The binder in this run, a nanobody, covers a surface made mostly of loops, where hydrophobic side chains and prolines lie among polar groups. That surface belongs to a LamG-like jellyroll fold domain-containing protein from Rhodobacterales.

Target sequence: MLGLDFSIASLAMRRKRSAFSPSSIAGLVAWYDPSDQTSLFQDIAMTIPVTQSGDPVAVMLDKSGNGHHMTQPTSASRPVYQTDGTHHWLWADGADDFLAAPPMISDYDFTMLAAVEAMAANGGIVTLHASSSRYWSLHTGAVDANTVYRALDRQGAATTLSVSKTVATAPVIVLGQWVANQVSLSVDGSPFVSAATSGAANDAINLRLFSFRDGNHTGGKLHGVAVYERSLDAGERAALVSAFAHQQGRSL

Starting nanobody: EVQLVESGGGLVKPGGSLRLSCAASGFNLSLLATAWFRQAPGKEREFVSAIYGAKRTKYADSVKGRFTISRDNAKNSLYLQMNSLRAEDTAVYYCAATFHFSVSPSWDFEDAYWGQGTLVTVSS

Modelled complex:
């Protein structure tokens, strides 16, 4: 019994440490990971893979198995793939670069996480878009010379939450969680700050990266995104934050 | 070059069946919302059915239970199986694909790619 228990425990520990995936948490509806170059293509026909830093990204495949692929058919609006040899990200110029995916949320409860770096202020990171006046966003703002990270719930009038982080070049994990009548925000696994919302059902028509409404594009680096059609518990959030921070070369 | 080409239209008696096909080239249909629309003589073009993501589908109430949309990613093709056909199903049927996603009947046509259409006539 003991020899078998040792062998089983050792294998389980190795598999857990090396096998964590956003799909191990129930409710995953989208997962985008620029470090998986097999998910990246330079063209909408998917005939030219991304192979090197500076390649444009017309398609980023959803790794969740749900088919919510990110696309940009306009070549001038494609973010680029970049790498330093160890870490991988998409870079957007903040002018007209963005990606969009089909609708994937229709409920009141959902969670969005983005791993980002050097984000410009006053822009959308990850946005569920219904119209120019109706959207749910992980967002940036500015307070004095600093970028702040926000969760935004706009249903005509906006509810905005902020967590200040001095961020000019620093990588961060931004997590927003919407439940009926409340939005919550965490940065780098911090305790939630929360605010009341109108509780509108999600009727978004797409999910956008680097944009938060028509004509509002955000510059910066994106290391990964995960979207869940449910609220996550504290343990689930901690595991997710730790995994995405690892892709940035961080231990959280 | 992006192209959508419909086929499979024709004359059929009421109660009969047809299967429409739409072959795509120049892009991968699995990346898009893909749909069938139809236009009867003298009427506005109307939504019939859509498929998007891996398995999400939508149907107009007038065709629900009679029509089935499907997509074969390996063949890069969209299909519409039409059963229990009625005279009011007579129309030109169009295949459409778009990166600008909507679940409503008023899919954004400004940025959609459209086929040339295939005529379906349901008549004794």
């Amino acid at each position: 019994m003991l020899g078998l228990d040792f062998s089983i425990a050792s294998l389980a520990m190795r598999r857990k440490r090396s096998a964590f995936s956003p799909s191990s948490i129930a409710g995953l509806v989208a997962w985008y990971d620029p470090s998986d170059q097999t998910s990246l293509f330079q063209d909408i026909a998917m005939t030219i893979p991304v192979t090197q830093s500076g390649d444009p990204v017309a398609v980023m495949l959803d790794k969740s198995g749900n088919g919510h692929h990110m696309t940009q058919p306009t070549s001038a609006s494609r973010p680029v793939y970049q790498t330093d040899g160890t870490h991988h990200w998409l870079w957007a110029d903040g002018a007209d670069d963005f990606l969009a995916a089909p609708p994937m949320i229709s409920d009141y409860d959902f969670t969005m996480l983005a791993a980002v770096e050097a984000m410009a202020a006053n822009g959308g990171i990850v946005t569920l878009h219904a119209s120019s006046s109706r959207y749910w966003s992980l967002h940036t703002g500015a307070v004095d010379a600093n970028t702040v990270y926000r969760a935004l719930d706009r249903q005509g009038a906006a509810t905005t939450l902020s967590v200040s982080k001095t961020v000019a070049t620093a990588p961060v994990i931004v997590l927003g969680q919407w439940v009926a009548n409340q939005v919550s925000l965490s940065v780098d696994g911090s305790p939630f700050v929360s605010a009341a919302t109108s509780g509108a059902a999600n009727d978004a028509i797409n999910l956008r990266l680097f944009s938060f409404r028509d004509g509002n594009h955000t510059g910066g680096k994106l290391h990964g995104v995960a979207v869940y059609e449910r609220s996550l518990d504290a343990g689930e959030r901690a595991a997710l934050v730790s995994a995405f921070a690892h892709q940035q070369g961080r231990s959280l | 070059e992006v192209q959508l080409v419909e086929s499979g239209g024709g004359l059929v008696k009421p109660g009969g069946s047809l299967r429409l096909s739409c072959a795509a080239s120049g892009f991968n249909l699995s990346l898009l919302a893909t749909a069938w629309f139809r236009q009867a003589p003298g009427k506005e073009r109307e939504f019939v059915s859509a498929i998007y993501g891996a398995k999400r589908t939508k149907y107009a109430d007038s065709v629900k239970g009679r029509f089935t949309i499907s997509r074969d990613n390996a063949k890069n093709s969209l299909y519409l199986q039409m059963n229990s056909l009625r005279a009011e199903d007579t129309a030109v049927y169009y295949c459409a694909a778009t990166f600008h996603f909507s679940v409503s009947p008023s899919w954004d046509f400004e940025d959609a790619y459209w086929g040339q259409g295939t005529l379906v006539t349901v008549s004794s």

Residues are numbered sequentially along each chain, not by an antibody scheme. All structures and effects on binding are computed by a model rather than measured. Each round edits the working design, the best nanobody so far.

## Round 1: Leu31 and Val103

Leu31 to Asn comes paired with Val103 to Ile. Leu31, in the binder's CDR1 loop, nestles against target Met46, Val59, His69 and Thr71, while Val103, in CDR3, meets target Pro103. The pair ranks far worse, and the model cannot place it reliably. Lost hydrophobic contact at position 31 is plausible, though neither edit is isolated.

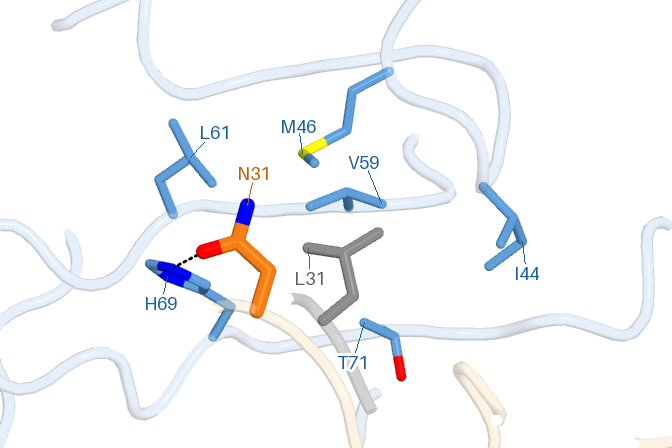
Leu31 (gray) to Asn (orange), with target residues in blue, including Met46, Val59, His69 and Thr71. Throughout, dashed lines are the polar contacts of just the one model drawn; a bond that most other predictions lack is treated as absent in the text.

## Round 2: Arg56

Arg56 to Ser shortens a CDR2 residue that lies against target Met104 and hydrogen-bonds to its backbone. This is expected to hurt. No dependable arrangement emerges, perhaps because serine cannot reach as far.

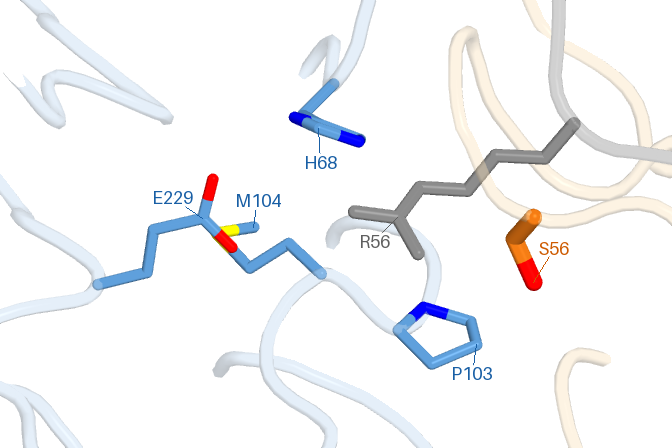
Arg56 to Ser, near target His68, Met104 and Glu229.

## Round 3: Ala54

Ala54 to Gln enlarges a CDR2 residue that touches target Asn66, their backbones joined by a hydrogen bond. The variant ranks lower. Its placement is uncertain, but glutamine may crowd that close approach.

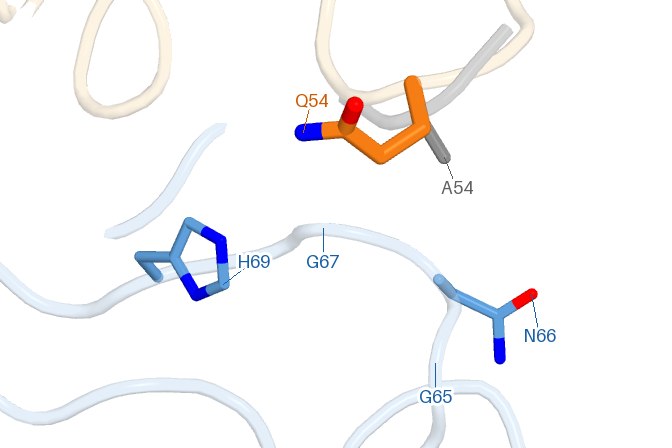
Ala54 to Gln, overlaid on the earlier pose beside target Asn66 and Gly67.

## Round 4: Phe99

Phe99 to Leu removes a CDR3 ring resting on target Ile44, Thr71 and Pro73. A much weaker binder is expected, with no clear docking position. Leucine is still hydrophobic, so the ring's breadth probably matters.

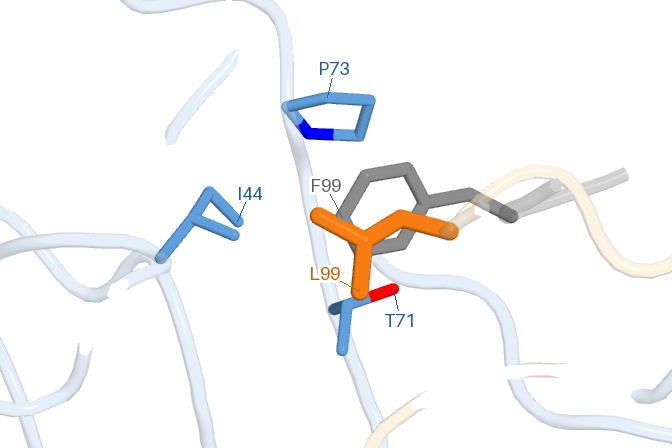
Phe99 to Leu, with target Ile44, Thr71 and Pro73.

## Round 5: Leu31

Leu31 to Gln changes only the side chain facing target Met46 and Val59. It ranks far lower, leaving the complex poorly defined. A polar amide likely suits those greasy neighbors badly.

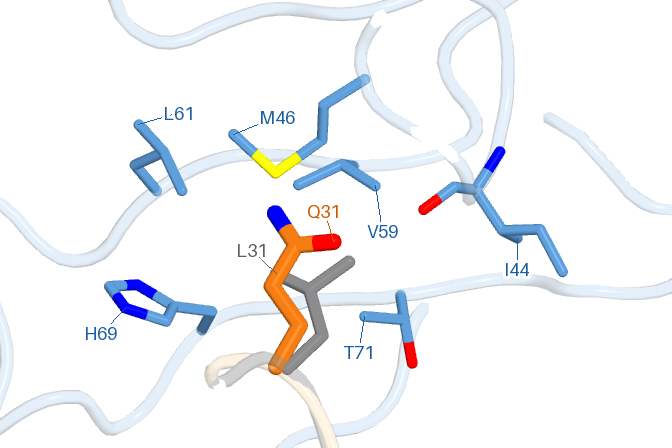
Leu31 to Gln, overlaid on the earlier pose near target Met46, Val59 and His69.

## Round 6: Leu31 and Val103

Leu31 to Tyr and Val103 to Tyr put rings where the binder meets the target's Met46 patch and Pro103, respectively. Together they are expected to hurt badly. The model finds no convincing fit, and either ring could be too bulky.

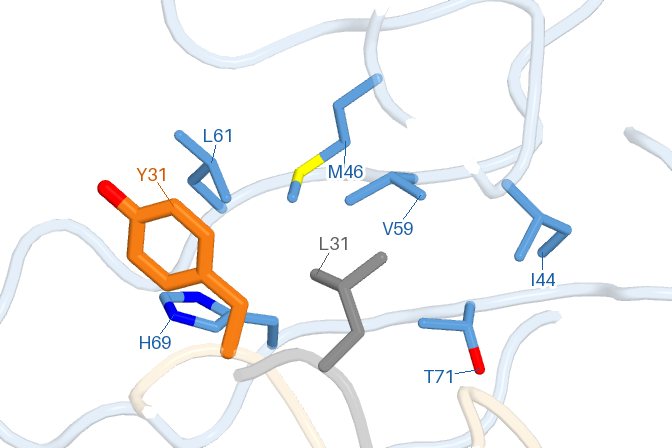
Leu31 to Tyr, with target Met46, Val59 and His69.

## Round 7: His100

His100 to Asp puts a negative charge at a CDR3 position with no consistent target contact. The variant ranks better and becomes the working design. Asp100 makes no lasting contact either, but the binder's neighboring Phe101 trades target Pro103 for target Ala100. The loop may settle differently, although direct contacts do not explain the gain.

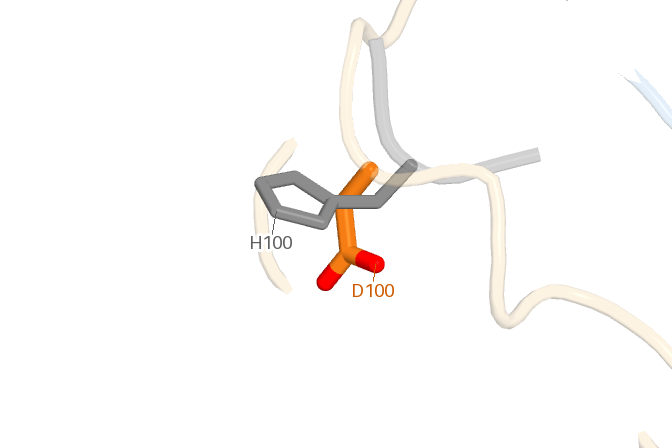
His100 to Asp, with no target residue near enough to draw.

## Round 8: Ser102

Ser102 to Thr adds a methyl group where CDR3 grazes target His129, Asn206 and Arg208. The result ranks far worse. Threonine only brushes target Ile205, and binder Phe101 loses target Ala100, suggesting that even a small branch displaces the loop.

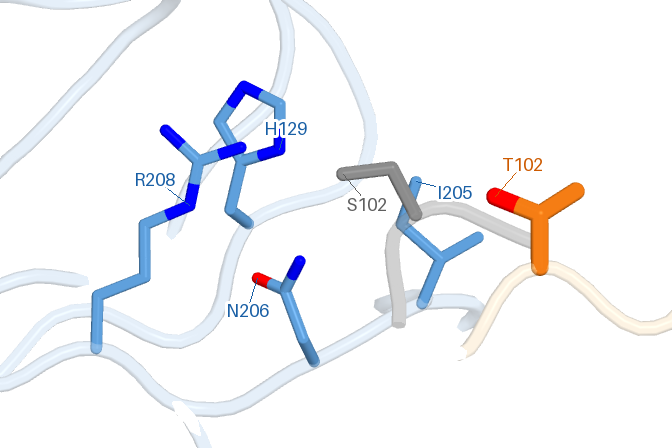
Ser102 to Thr, among target His129, Ile205, Asn206 and Arg208.

## Round 9: Leu31 and Gly53

Leu31 to Phe, at the target's Met46 patch, accompanies Gly53 to Glu, where CDR2 skims target Asn66, Gly67, His68 and Pro102. Much weaker binding is predicted, without a trustworthy structure. Either larger side chain might lack room.

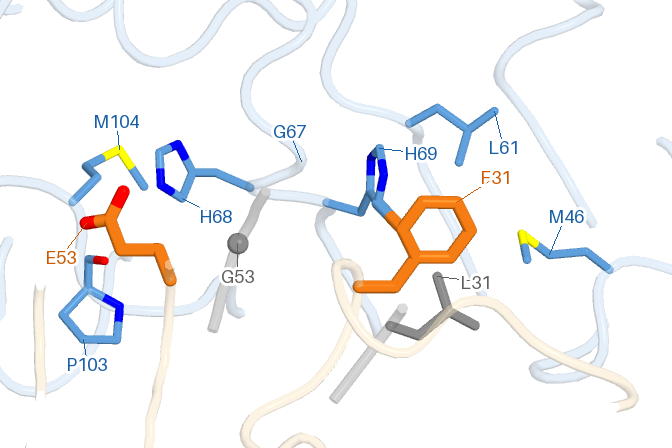
Leu31 to Phe and Gly53 to Glu, near target Met46, Gly67 and His68.

## Round 10: Arg56 and Ser102

The edits are Arg56 to Tyr and Ser102 to Gln. In the working design, Arg56 hydrogen-bonds to target His68 and the Met104 backbone and forms a salt bridge with Glu229. The binder's Ser102 sits lightly by target Arg208.

The pair ranks far lower. Yet Tyr56 hydrogen-bonds to the backbone of target Met104, Ile105 and Ser106, and binder Lys55 takes over the salt bridge. Gln102 merely grazes target Ile205, as threonine did, so losing serine may outweigh those additions.

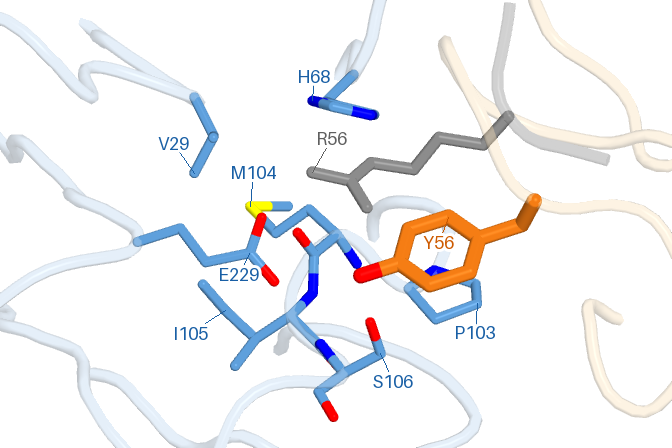
Arg56 to Tyr, beside target Met104, Ile105 and Ser106.

## Round 11: Leu31

Leu31 to His offers target Met46, Val59, His69 and Thr71 a polar ring in place of leucine. It ranks much worse, and its position is unresolved. Histidine probably matches neither the shape nor the greasiness of this patch.

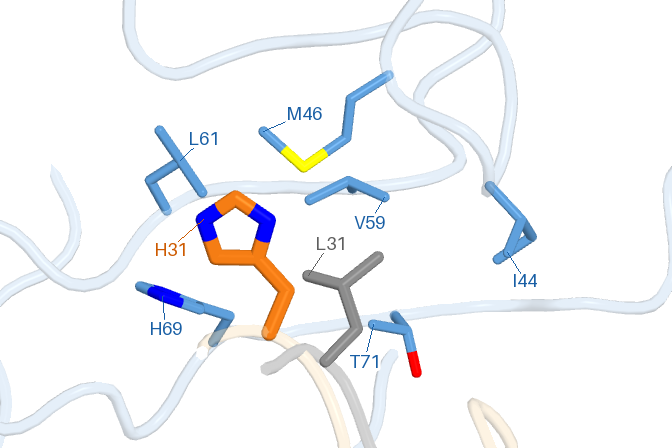
Leu31 to His, with target Met46, Val59 and Thr71.

## Round 12: Arg56 and Trp107

Arg56 to Ser removes the side chain reaching target His68, Met104 and Glu229, while Trp107 to Gly strips a CDR3 ring with no regular target partner. This is expected to hurt greatly. No reliable complex is predicted, possibly because lost bonds and a looser loop compound each other.

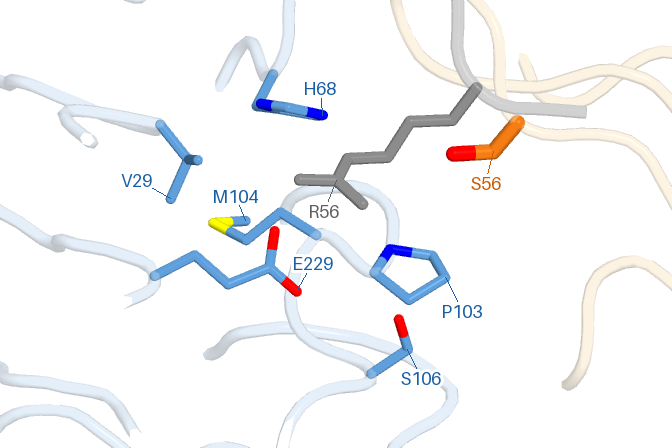
Arg56 to Ser, with target His68, Met104 and Glu229.

## Round 13: Ser30 and Ala54

Ser30 to Gly trims a CDR1 residue brushing target Gly67 and His69, and Ala54 to Gly trims the partner of target Asn66. The design ranks lower. Gly30 keeps its faint contacts, but Gly54 loses the backbone hydrogen bond, perhaps through added flexibility. Either edit could contribute.

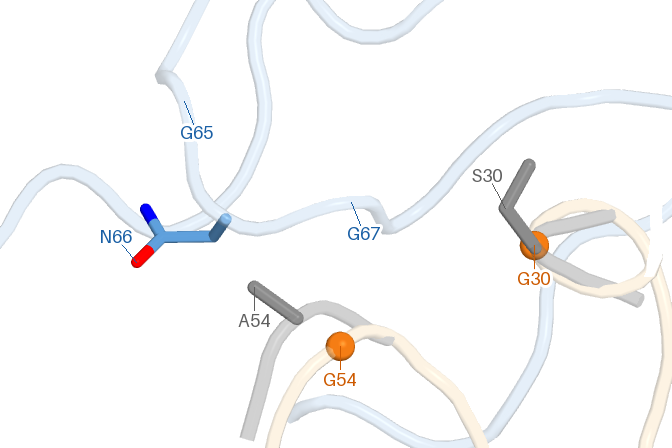
Ala54 to Gly and Ser30 to Gly, near target Gly65, Asn66 and Gly67.

## Round 14: Trp107

Trp107 to Gly now comes alone, at a position without persistent target contact. A weaker binder is expected. Glycine also stays unengaged, so contacts offer no explanation; tryptophan may support the shape of CDR3.

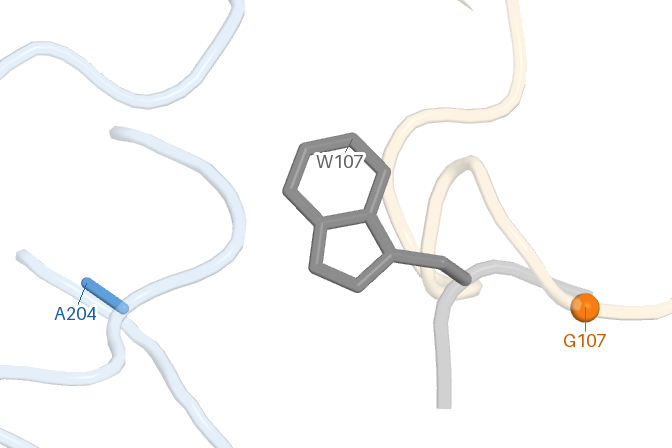
Trp107 to Gly, with target Ala204.

## Round 15: Asn28 and Arg56

Asn28 to Pro alters a CDR1 residue just touching target Met46, and Arg56 to Ser replaces the partner of target His68, Met104 and Glu229. The combination ranks far better, and both edits are kept.

Pro28 rests against target Ala45 and Met46, binder Phe27 regains its starting contact with target Ile44, and Ser56 has no stable partner. Proline may stiffen CDR1 in a shape that fits this hydrophobic stretch. It is the likelier source of the gain, since Ser56 alone ranks worse on the starting design, but proline is never tested separately.

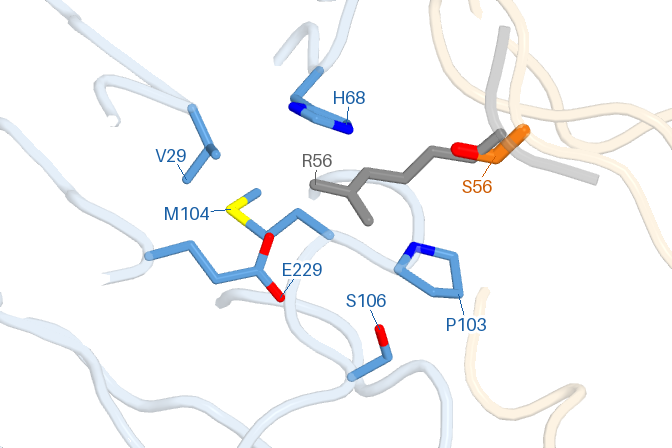
Arg56 to Ser, alongside target His68, Met104 and Glu229.

## What the predictions favor

The best design carries Asn28 to Pro, Arg56 to Ser and His100 to Asp. It ranks far higher than the start, with a confidently predicted interface.

Final sequence: EVQLVESGGGLVKPGGSLRLSCAASGFPLSLLATAWFRQAPGKEREFVSAIYGAKSTKYADSVKGRFTISRDNAKNSLYLQMNSLRAEDTAVYYCAATFDFSVSPSWDFEDAYWGQGTLVTVSS

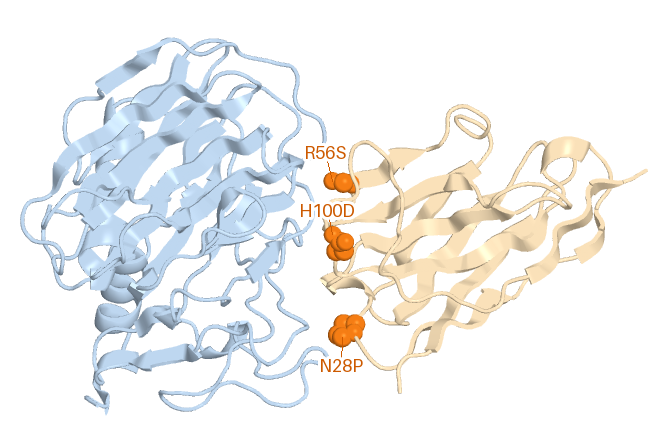
The final complex, with the target pale blue, the binder pale orange and changed side chains as orange spheres.

The predictions favor closely fitted hydrophobic side chains over the target's Ile44, Met46 and Thr71 region, supplied by binder Phe27, Pro28, Leu31 and Phe99. Binder Tyr52 and Phe101, never edited, add aromatic contacts along target Ala100 to Pro103.

Small residues provide the hydrogen bonds: binder Ala54 to the backbone of target Asn66, and binder Ser102 to target Arg208. The binder's Asp100 and Trp107 seem to help indirectly, while its Arg56 is dispensable, at least alongside Pro28 and Asp100.

On the binder, the predictions argue against polar residues at 31, leucine at 99, larger side chains at 54 or 102, and glycine at 107. Large aromatics at 31 and glycine at 54 also look unpromising, though they appear only in paired edits.